# An antibody Fv against an eL8/eL30/eS12/Gadd45 domain protein

The starting design was an antibody Fv modelled against a eukaryotic ribosomal protein eL8/eL30/eS12/Gadd45 domain-containing protein. Its CDR-H2 and CDR-H3 loops lay against the target's strands, with CDR-H2 and CDR-L3 also reaching a neighboring loop and helix.

Target: MRSGKVALGLKQTVKNLRANKAKMIIIASNTPALTKSEIEYYSMLAKTPVHHFAGSNNDLGTACGKYFRVSVLAVLDAGDSDILRSTAE

Starting design: VH: EVQLVQSGAEVKKPGSSVKVSCKASGYSFRNSIFSWVRQAPGQGLEWMGEIFLILDRLWYAQKFQGRVTITADESTSTAYMELSSLRSEDTAVYYCAREPLALSVPFAYWGQGTLVTVSS VL: NFMLTQPHSVSESPGKTVTISCTRSSGDIGSTEVQWYQQRPGSAPTTVIYKNNKRPSGVPDRFSGSIDSSSNSASLTISGLKTEDEADYYCQSYDVSLKSFVFGGGTKLTVL

Predicted structure:
């Protein structure tokens, strides 16, 4: 099974939201409120669903196979699966 | 409608393994987190672990690490939980639960439960 | 590393209001989100409150949730009690250090 592509971090996430390339956003639970608000704003404009991950930015970084913390990421390509078929959000 | 349909009840001997299935409908299968939660008779809910399909990641509760294996088969839209080295205290109802990523509601949907009885 | 403690049972008359507490043993209750589940006898749990105080579609507005930092607790409040509300209720949160979900011990609500 082919893994999807992701863009890590605030700058890359905003860039991909503005370019309408993000299929879903994942935000760690300990992301600062200002950052959450910024991402939610761009996600609302792009009509991109946002998933609030229960784990910390350390957990999300580890989940992405990284040695650094990840507070937010954009899913760009769900691989061979369809992440965005639901219109219900 | 979203449904989670689990496999039927099982009776097992100590030292054996059980594999419980959970077939999901509604929402894209890959766009979900599937969790397993058990409930011993007359007891509360105990989280066992989860599979986060889009990230291809598994998390197990420390108590079950080494005994539990959570898998999924996208072609059949089915999540599985296998518990090995069964003991009498593993007698419980085993639930699958689903969080569609777009909803961000932990344990939003639950299967009907599968009773696993471990007796000698 | 933390436990969520609920009263073992509560009871109240139809039409009245009940509050079920959920106290976190260490760390701040507000550091992670709290969910509440209803489980009727013989049935799987269903969500009645998520993200501390939000109701899923289909849950009556007589169910409400709150967080109290001073007592380090969450509360589920059910007003206008009906006999159909008689069930077990569980709170749930997330333990970042264990990377695990934690359920409270459960509260049996009796409506008399």
């Amino acid at each position: 099974m082919r893994s999807g592509k992701v863009a890590l971090g605030l700058k890359q996430t905003v860039k991909n939201l503005r370019a309408n390339k993000a299929k879903m956003i994942i935000i760690a639970s300990n992301t600062p409120a200002l950052t959450k608000s910024e991402i939610e704003y761009y996600s609302m404009l792009a009509k991109t669903p946002v998933h609030h991950f229960a784990g910390s930015n350390n957990d999300l970084g580890t989940a992405c196979g990284k040695y650094f913390r990840v507070s937010v990421l954009a899913v760009l390509d769900a691989g061979d699966s369809d992440i965005l078929r639901s219109t219900a959000e | 409608e979203v449904q989670l349909v689990q496999s039927g009840a099982e009776v097992k001997k100590p030292g054996s393994s059980v594999k419980v299935s959970c077939k999901a409908s509604g929402y894209s299968f890959r766009n979900s987190i599937f969790s397993w939660v058990r409930q011993a008779p007359g007891q509360g809910l105990e989280w066992m672990g989860e599979i986060f399909l889009i990230l291809d990641r598994l998390w197990y509760a420390q108590k079950f690490q080494g005994r539990v294996t959570i898998t999924a088969d996208e072609s059949t839209s089915t999540a599985y939980m296998e518990l090995s080295s069964l003991r009498s205290e593993d007698t419980a109802v085993y639930y699958c639960a689903r969080e569609p990523l777009a909803l961000s509601v932990p344990f939003a949907y639950w299967g009907q439960g599968t009773l696993v009885t471990v007796s000698s | 590393n933390f436990m969520l403690t609920q009263p073992h049972s509560v009871s109240e008359s139809p039409g009245k209001t009940v509050t079920i507490s959920c106290t976190r043993s260490s760390g701040d209750i507000g550091s992670t989100e709290v969910q509440w589940y209803q489980q009727r006898p013989g049935s799987a749990p269903t969500t009645v409150i998520y993200k501390n105080n939000k109701r899923p579609s289909g849950v009556p507005d007589r169910f409400s949730g709150s967080i109290d930092s001073s007592s380090n607790s969450a509360s589920l409040t059910i007003s206008g009690l009906k006999t159909e509300d008689e069930a077990d209720y569980y709170c749930q949160s997330y333990d970042v250090s264990l990377k695990s979900f934690v359920f409270g011990g459960g509260t049996k609500l009796t409506v008399l």

Numbering is sequential along each chain, and antibody residues are marked heavy or light. Heavy Phe52, Leu55 and Leu101 together covered target Met24, Ile26, His51 and Phe53, while heavy Ser104 hydrogen-bonded to strand backbone. Heavy Arg57 and Trp59 met target Ala63 on the helix. Light Tyr94 and Phe101 rested on target Ala54, and light Lys99 formed a salt bridge with target Asp59.

All structures and effects described here were computed, not measured. Each mutant was compared with its parent, the best design up to that point.

## 1. Heavy W59Y + L101H

The calculation disfavored this pair. Heavy Trp59 had lain against target Phe53 and Ala63, and heavy Leu101 against target Met24 and His51. Both replacements were more polar and may have suited these surfaces less, but the mutant could not be placed reliably.

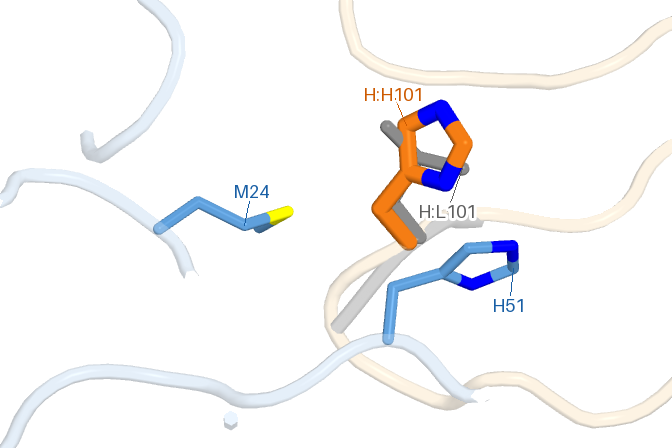
Heavy L101H overlaid on the parent's pose near target Met24 and His51, with the old side chain gray, the new one orange and target residues blue. Throughout, dashed lines are the polar contacts of just the one model drawn; the discussion ignores those that don't recur across predictions.

## 2. Heavy F52E + I54V

This mutant was also disfavored, and its pose was uncertain. Heavy Phe52 had covered target Ile26, His51 and Phe53, whereas heavy Ile54 only grazed target Ile26. A carboxylate on that largely nonpolar patch was the likelier problem, though neither mutation was tested alone.

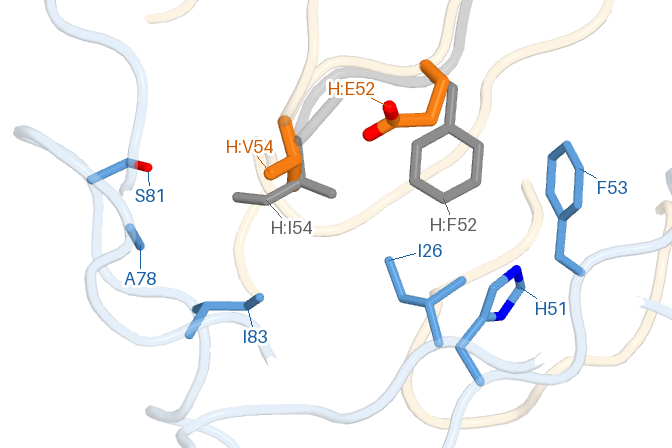
Heavy F52E + I54V overlaid on the parent's pose near target Ile26, His51 and Phe53.

## 3. Heavy L101Q + S104H

These CDR-H3 mutations were disfavored. Heavy Leu101 had offered hydrophobic packing, and heavy Ser104 had hydrogen-bonded to the backbone of target Val50 and His52. No dependable pose emerged, so added polarity and crowding remained only possible causes.

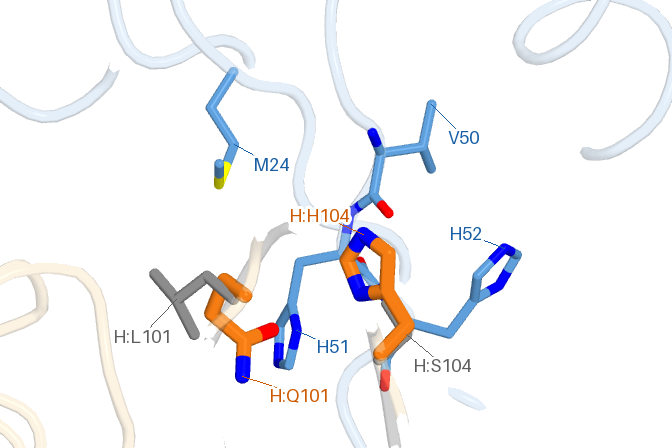
Heavy L101Q + S104H overlaid on the parent's pose near target Met24, Val50, His51 and His52.

## 4. Heavy R30H + N31I

The calculation favored the parent over this mutant. Neither original CDR-H1 residue had touched the target consistently, and the mutant's placement was unresolved, so contacts did not explain the result.

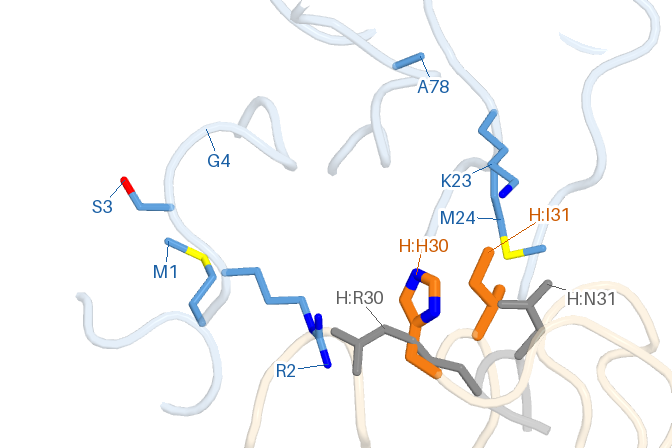
Heavy R30H + N31I near target Lys23, Met24 and Ala78.

## 5. Heavy L103H + S104K

This combination was disfavored and gave no trustworthy pose. Heavy Leu103 had lacked a steady contact, which pointed suspicion at heavy Ser104: a long, charged lysine would probably struggle to reproduce its close backbone hydrogen bonds.

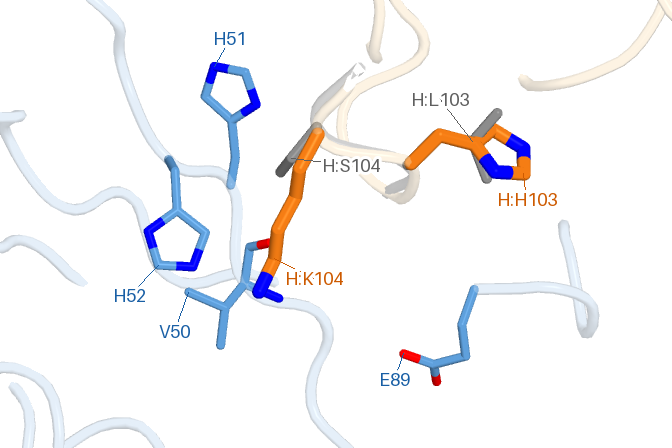
Heavy L103H + S104K overlaid on the parent's pose near target Val50, His51 and His52.

## 6. Light Y94R

The calculation was essentially indifferent, and the parent was kept. Light Tyr94 had rested on target Ala54 and Gly55; arginine retained the former and made a salt bridge with target Asp59. The pose moved and heavy Leu55 left target Ile26, perhaps cancelling the benefit of the new charge pair.

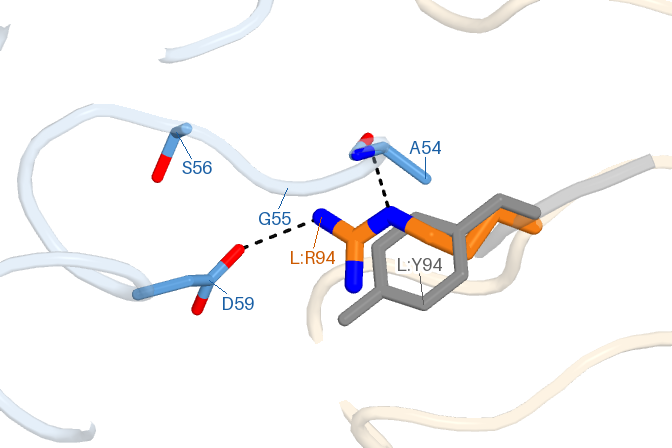
Light Y94R near target Ala54, Gly55 and Asp59.

## 7. Heavy S104T

Even this conservative mutation was disfavored. Threonine retained the hydroxyl that serine had presented near target Val50 and His52, yet the Fv could not be positioned with confidence. The site may have lacked room for an extra methyl group.

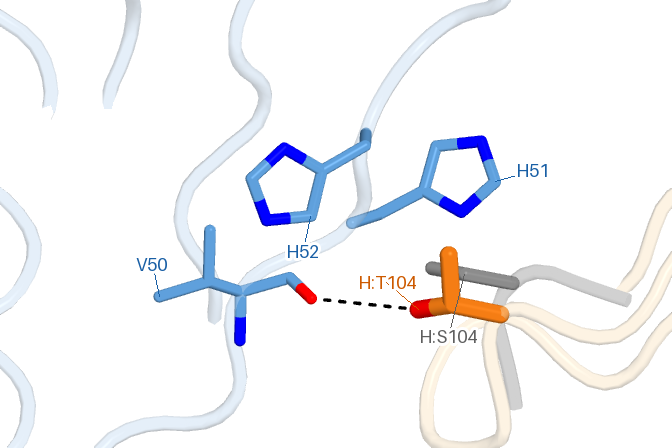
Heavy S104T beside target Val50, His51 and His52.

## 8. Heavy F107M

Methionine here was disfavored, leaving the pose in doubt. Heavy Phe107 had made no persistent target contact, so the interface offered no explanation; its ring may have supported the shape of CDR-H3.

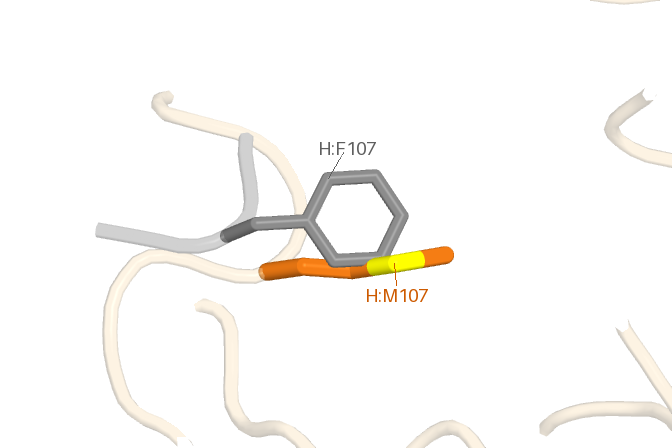
Heavy F107M, with no target residue close enough to draw.

## 9. Heavy R57S

The calculation favored this mutant, which became the parent. Serine touched target Ala63 as arginine had, but the pose shifted. Removing a long, charged side chain from CDR-H2 may have let the Fv settle better, although the unchanged contact could not establish why.

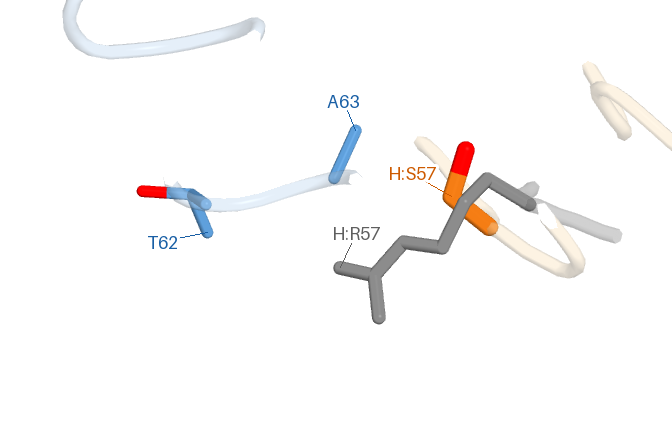
Heavy R57S beside target Thr62 and Ala63.

## 10. Heavy Y27N + F52L

Against the new parent, this pair was disfavored and had no reliable placement. Heavy Tyr27 had only brushed target Asp82, while heavy Phe52 spanned target Ile26, His51 and Phe53. Leucine, although hydrophobic, may have been a poor substitute for the broad ring, but its effect was not isolated.

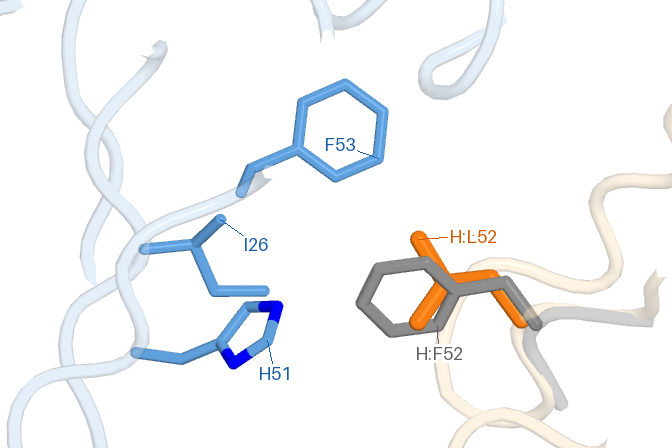
Heavy F52L near target Ile26, His51 and Phe53.

## 11. Heavy I33L + S104M

The calculation strongly disfavored this mutant. In the parent, heavy Ile33 had skimmed target His51, and heavy Ser104 had hydrogen-bonded to that histidine and the backbone of target Val50. Methionine lacked a hydroxyl for such bonds, and the pose became uncertain.

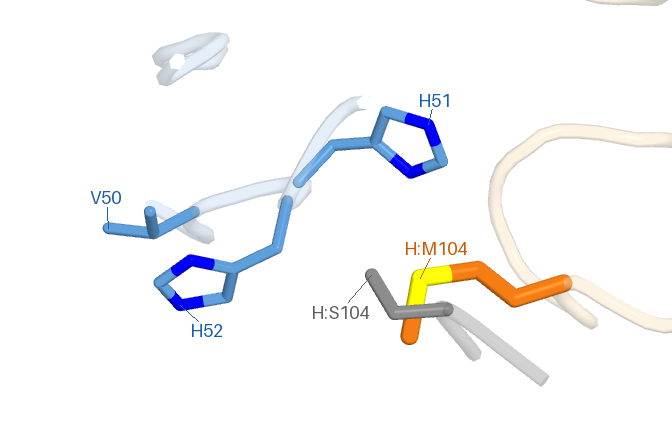
Heavy S104M near target Val50, His51 and His52.

## 12. Heavy S104M

Alone, this mutation was still strongly disfavored, again without a settled pose. Replacing the small hydrogen-bonding serine with a long nonpolar chain was therefore enough for a large loss, whatever heavy I33L had contributed.

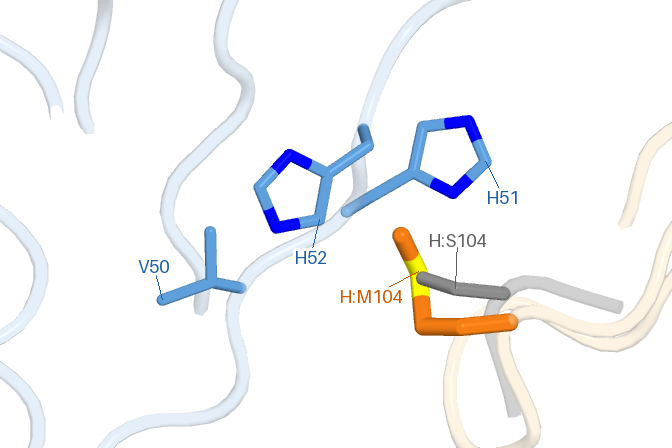
Heavy S104M overlaid on the parent's pose near target Val50, His51 and His52.

## 13. Heavy S104Q

Glutamine was strongly disfavored too. Its amide could in principle have replaced serine's bonds to target Val50 and His51, but no credible pose resulted. Together with threonine and methionine, it suggested that the position needed a very small side chain and that polarity was insufficient.

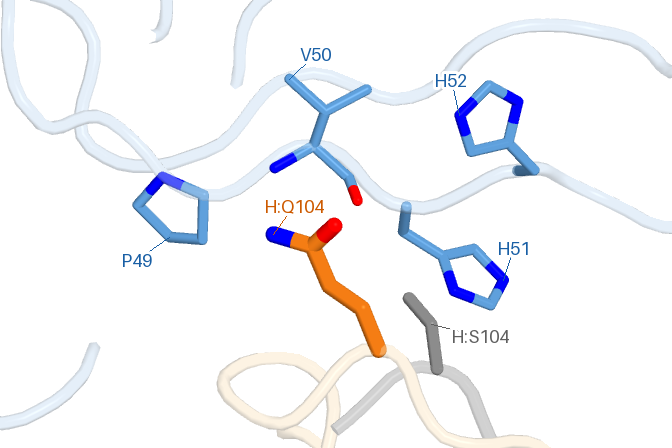
Heavy S104Q beside target Pro49 through His52.

## 14. Heavy I54M

The parent was favored by a wide margin. Heavy Ile54, peripheral at the start, by now nestled against target Val75 and Ala78. Its compact, branched shape may have fitted there better than flexible methionine, whose contacts could not be determined.

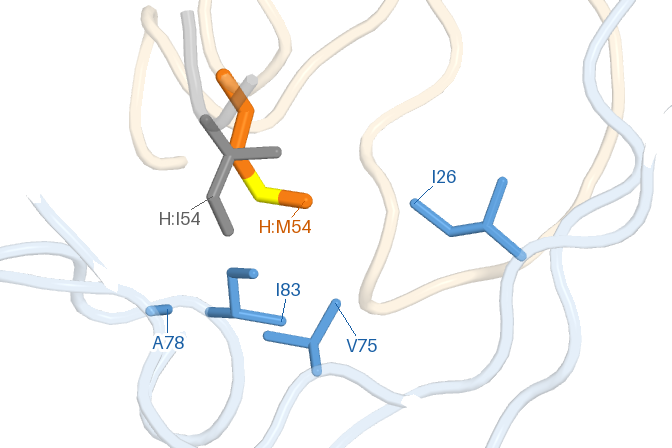
Heavy I54M near target Ile26, Val75 and Ala78.

## 15. Light V96S

This mutation was strongly favored and was carried forward. Light Val96 had scarcely reached target Ser56 and Asp59, whereas serine hydrogen-bonded to the aspartate. Light Tyr94 also gained packing and a hydrogen bond there, suggesting that hydroxyls suited this acidic spot on the helix. In exchange, heavy Ser104 lost its bond to target Val50, and light Tyr94 and Lys99 stopped packing against target Ala54 and Asp59, respectively.

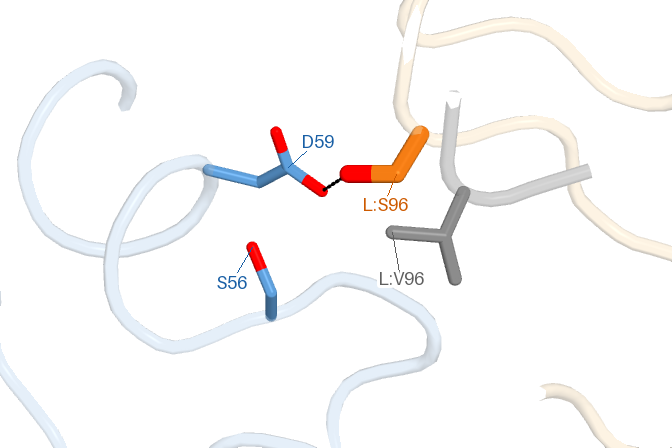
Light V96S beside target Ser56 and Asp59.

## 16. Heavy S28F + F52T

The calculation heavily disfavored this pair, and its position on the target was unclear. Heavy Ser28 had made only a glancing contact with target Asp82. Losing the ring of heavy Phe52 over target Ile26, His51 and Phe53 was again a plausible cause, though added CDR-H1 bulk could have contributed.

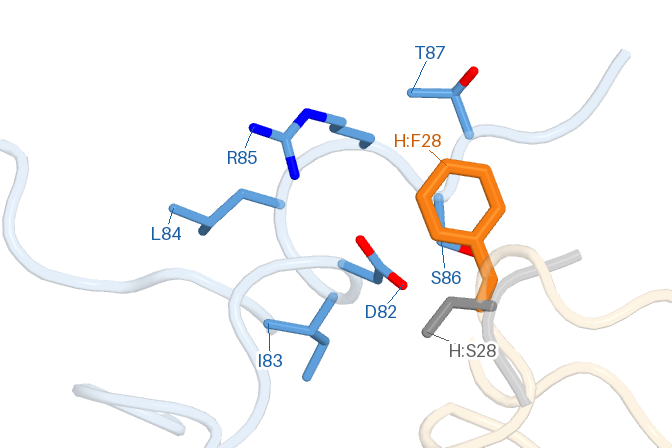
Heavy S28F overlaid on the parent's pose near target Asp82 through Thr87.

## 17. Heavy N31Y + W59K

Favored by the calculation, both mutations passed into the parent. Heavy Asn31 had hardly touched target Met24 and Ile83, but tyrosine lay across target Met24, Val75 and Ala78. Heavy Trp59 had contacted target Phe53 and Asp59, while lysine found no steady partner. The new aromatic packing may have outweighed that loss, although the mutations were not separated.

The pose also shifted. Light Tyr94 regained target Ala54, light Lys99 traded its salt bridge with target Asp59 for packing, and light Ser96 lost its hydrogen bond.

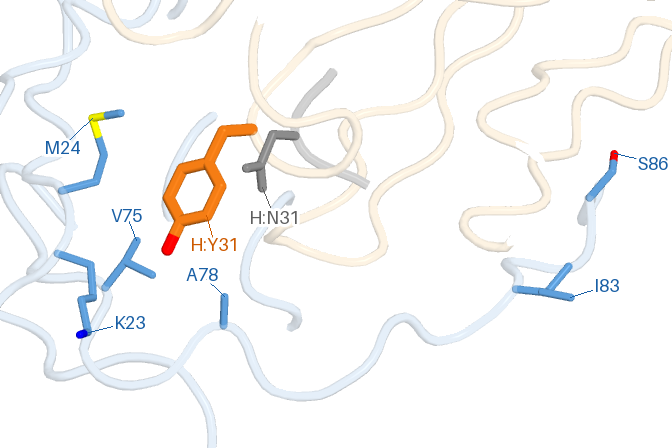
Heavy N31Y near target Met24, Val75 and Ala78.

## 18. Heavy L101K

Lysine was strongly disfavored. Heavy Leu101 had pressed against target Met24 and His51, with a backbone hydrogen bond to the latter. The mutant could not be placed reliably, but a cost for burying polar groups would also fit the earlier pairs containing histidine or glutamine here.

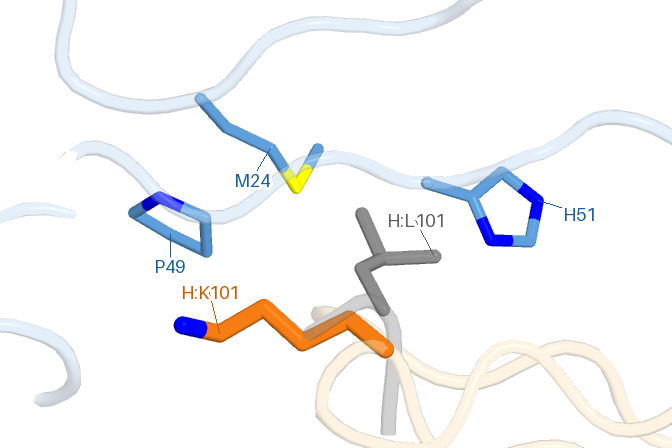
Heavy L101K near target Met24, Pro49 and His51.

## The final design and what the target favored

Mutant 17 ranked highest, carrying heavy N31Y + R57S + W59K and light V96S. The calculation strongly favored it over the start, and its interface was predicted with confidence.

Final design: VH: EVQLVQSGAEVKKPGSSVKVSCKASGYSFRYSIFSWVRQAPGQGLEWMGEIFLILDSLKYAQKFQGRVTITADESTSTAYMELSSLRSEDTAVYYCAREPLALSVPFAYWGQGTLVTVSS VL: NFMLTQPHSVSESPGKTVTISCTRSSGDIGSTEVQWYQQRPGSAPTTVIYKNNKRPSGVPDRFSGSIDSSSNSASLTISGLKTEDEADYYCQSYDSSLKSFVFGGGTKLTVL

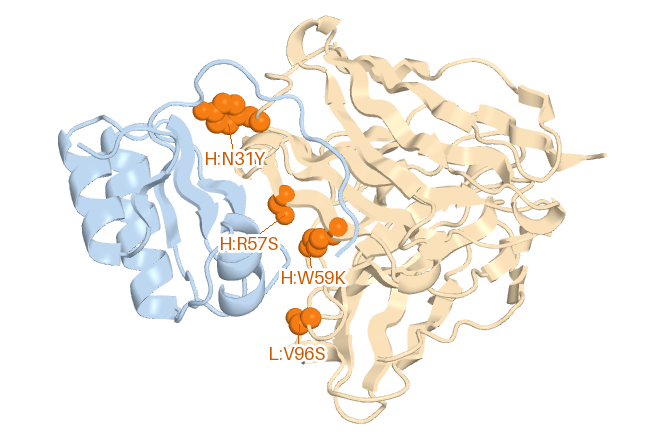
The final complex, with the target pale blue, the binder pale orange and side chains that differ from the start as orange spheres.

The predictions favored nonpolar coverage of the target's strands: aromatic heavy Phe52 over target Ile26, His51 and adjoining Phe53, aliphatic heavy Leu101 on target Met24 and His51, and branched heavy Ile54 on target Val75. Heavy Tyr31 extended this coverage, though its support, like that for heavy Phe52, came only from paired mutations. Small, polar heavy Ser104, finally bonded to the backbone of target His52, was favored over every replacement tried.

Along the helix, the predictions favored serine at heavy 57 beside target Ala63 and at light 96 near target Asp59. Light Tyr94 supplied the hydrogen bond to that aspartate in the final model, while light Phe101 rested on target Ala54.

The changes to avoid, by these predictions, were added bulk at heavy 104, charge at heavy 101, methionine at heavy 54 or 107, and probably loss of the ring at heavy 52.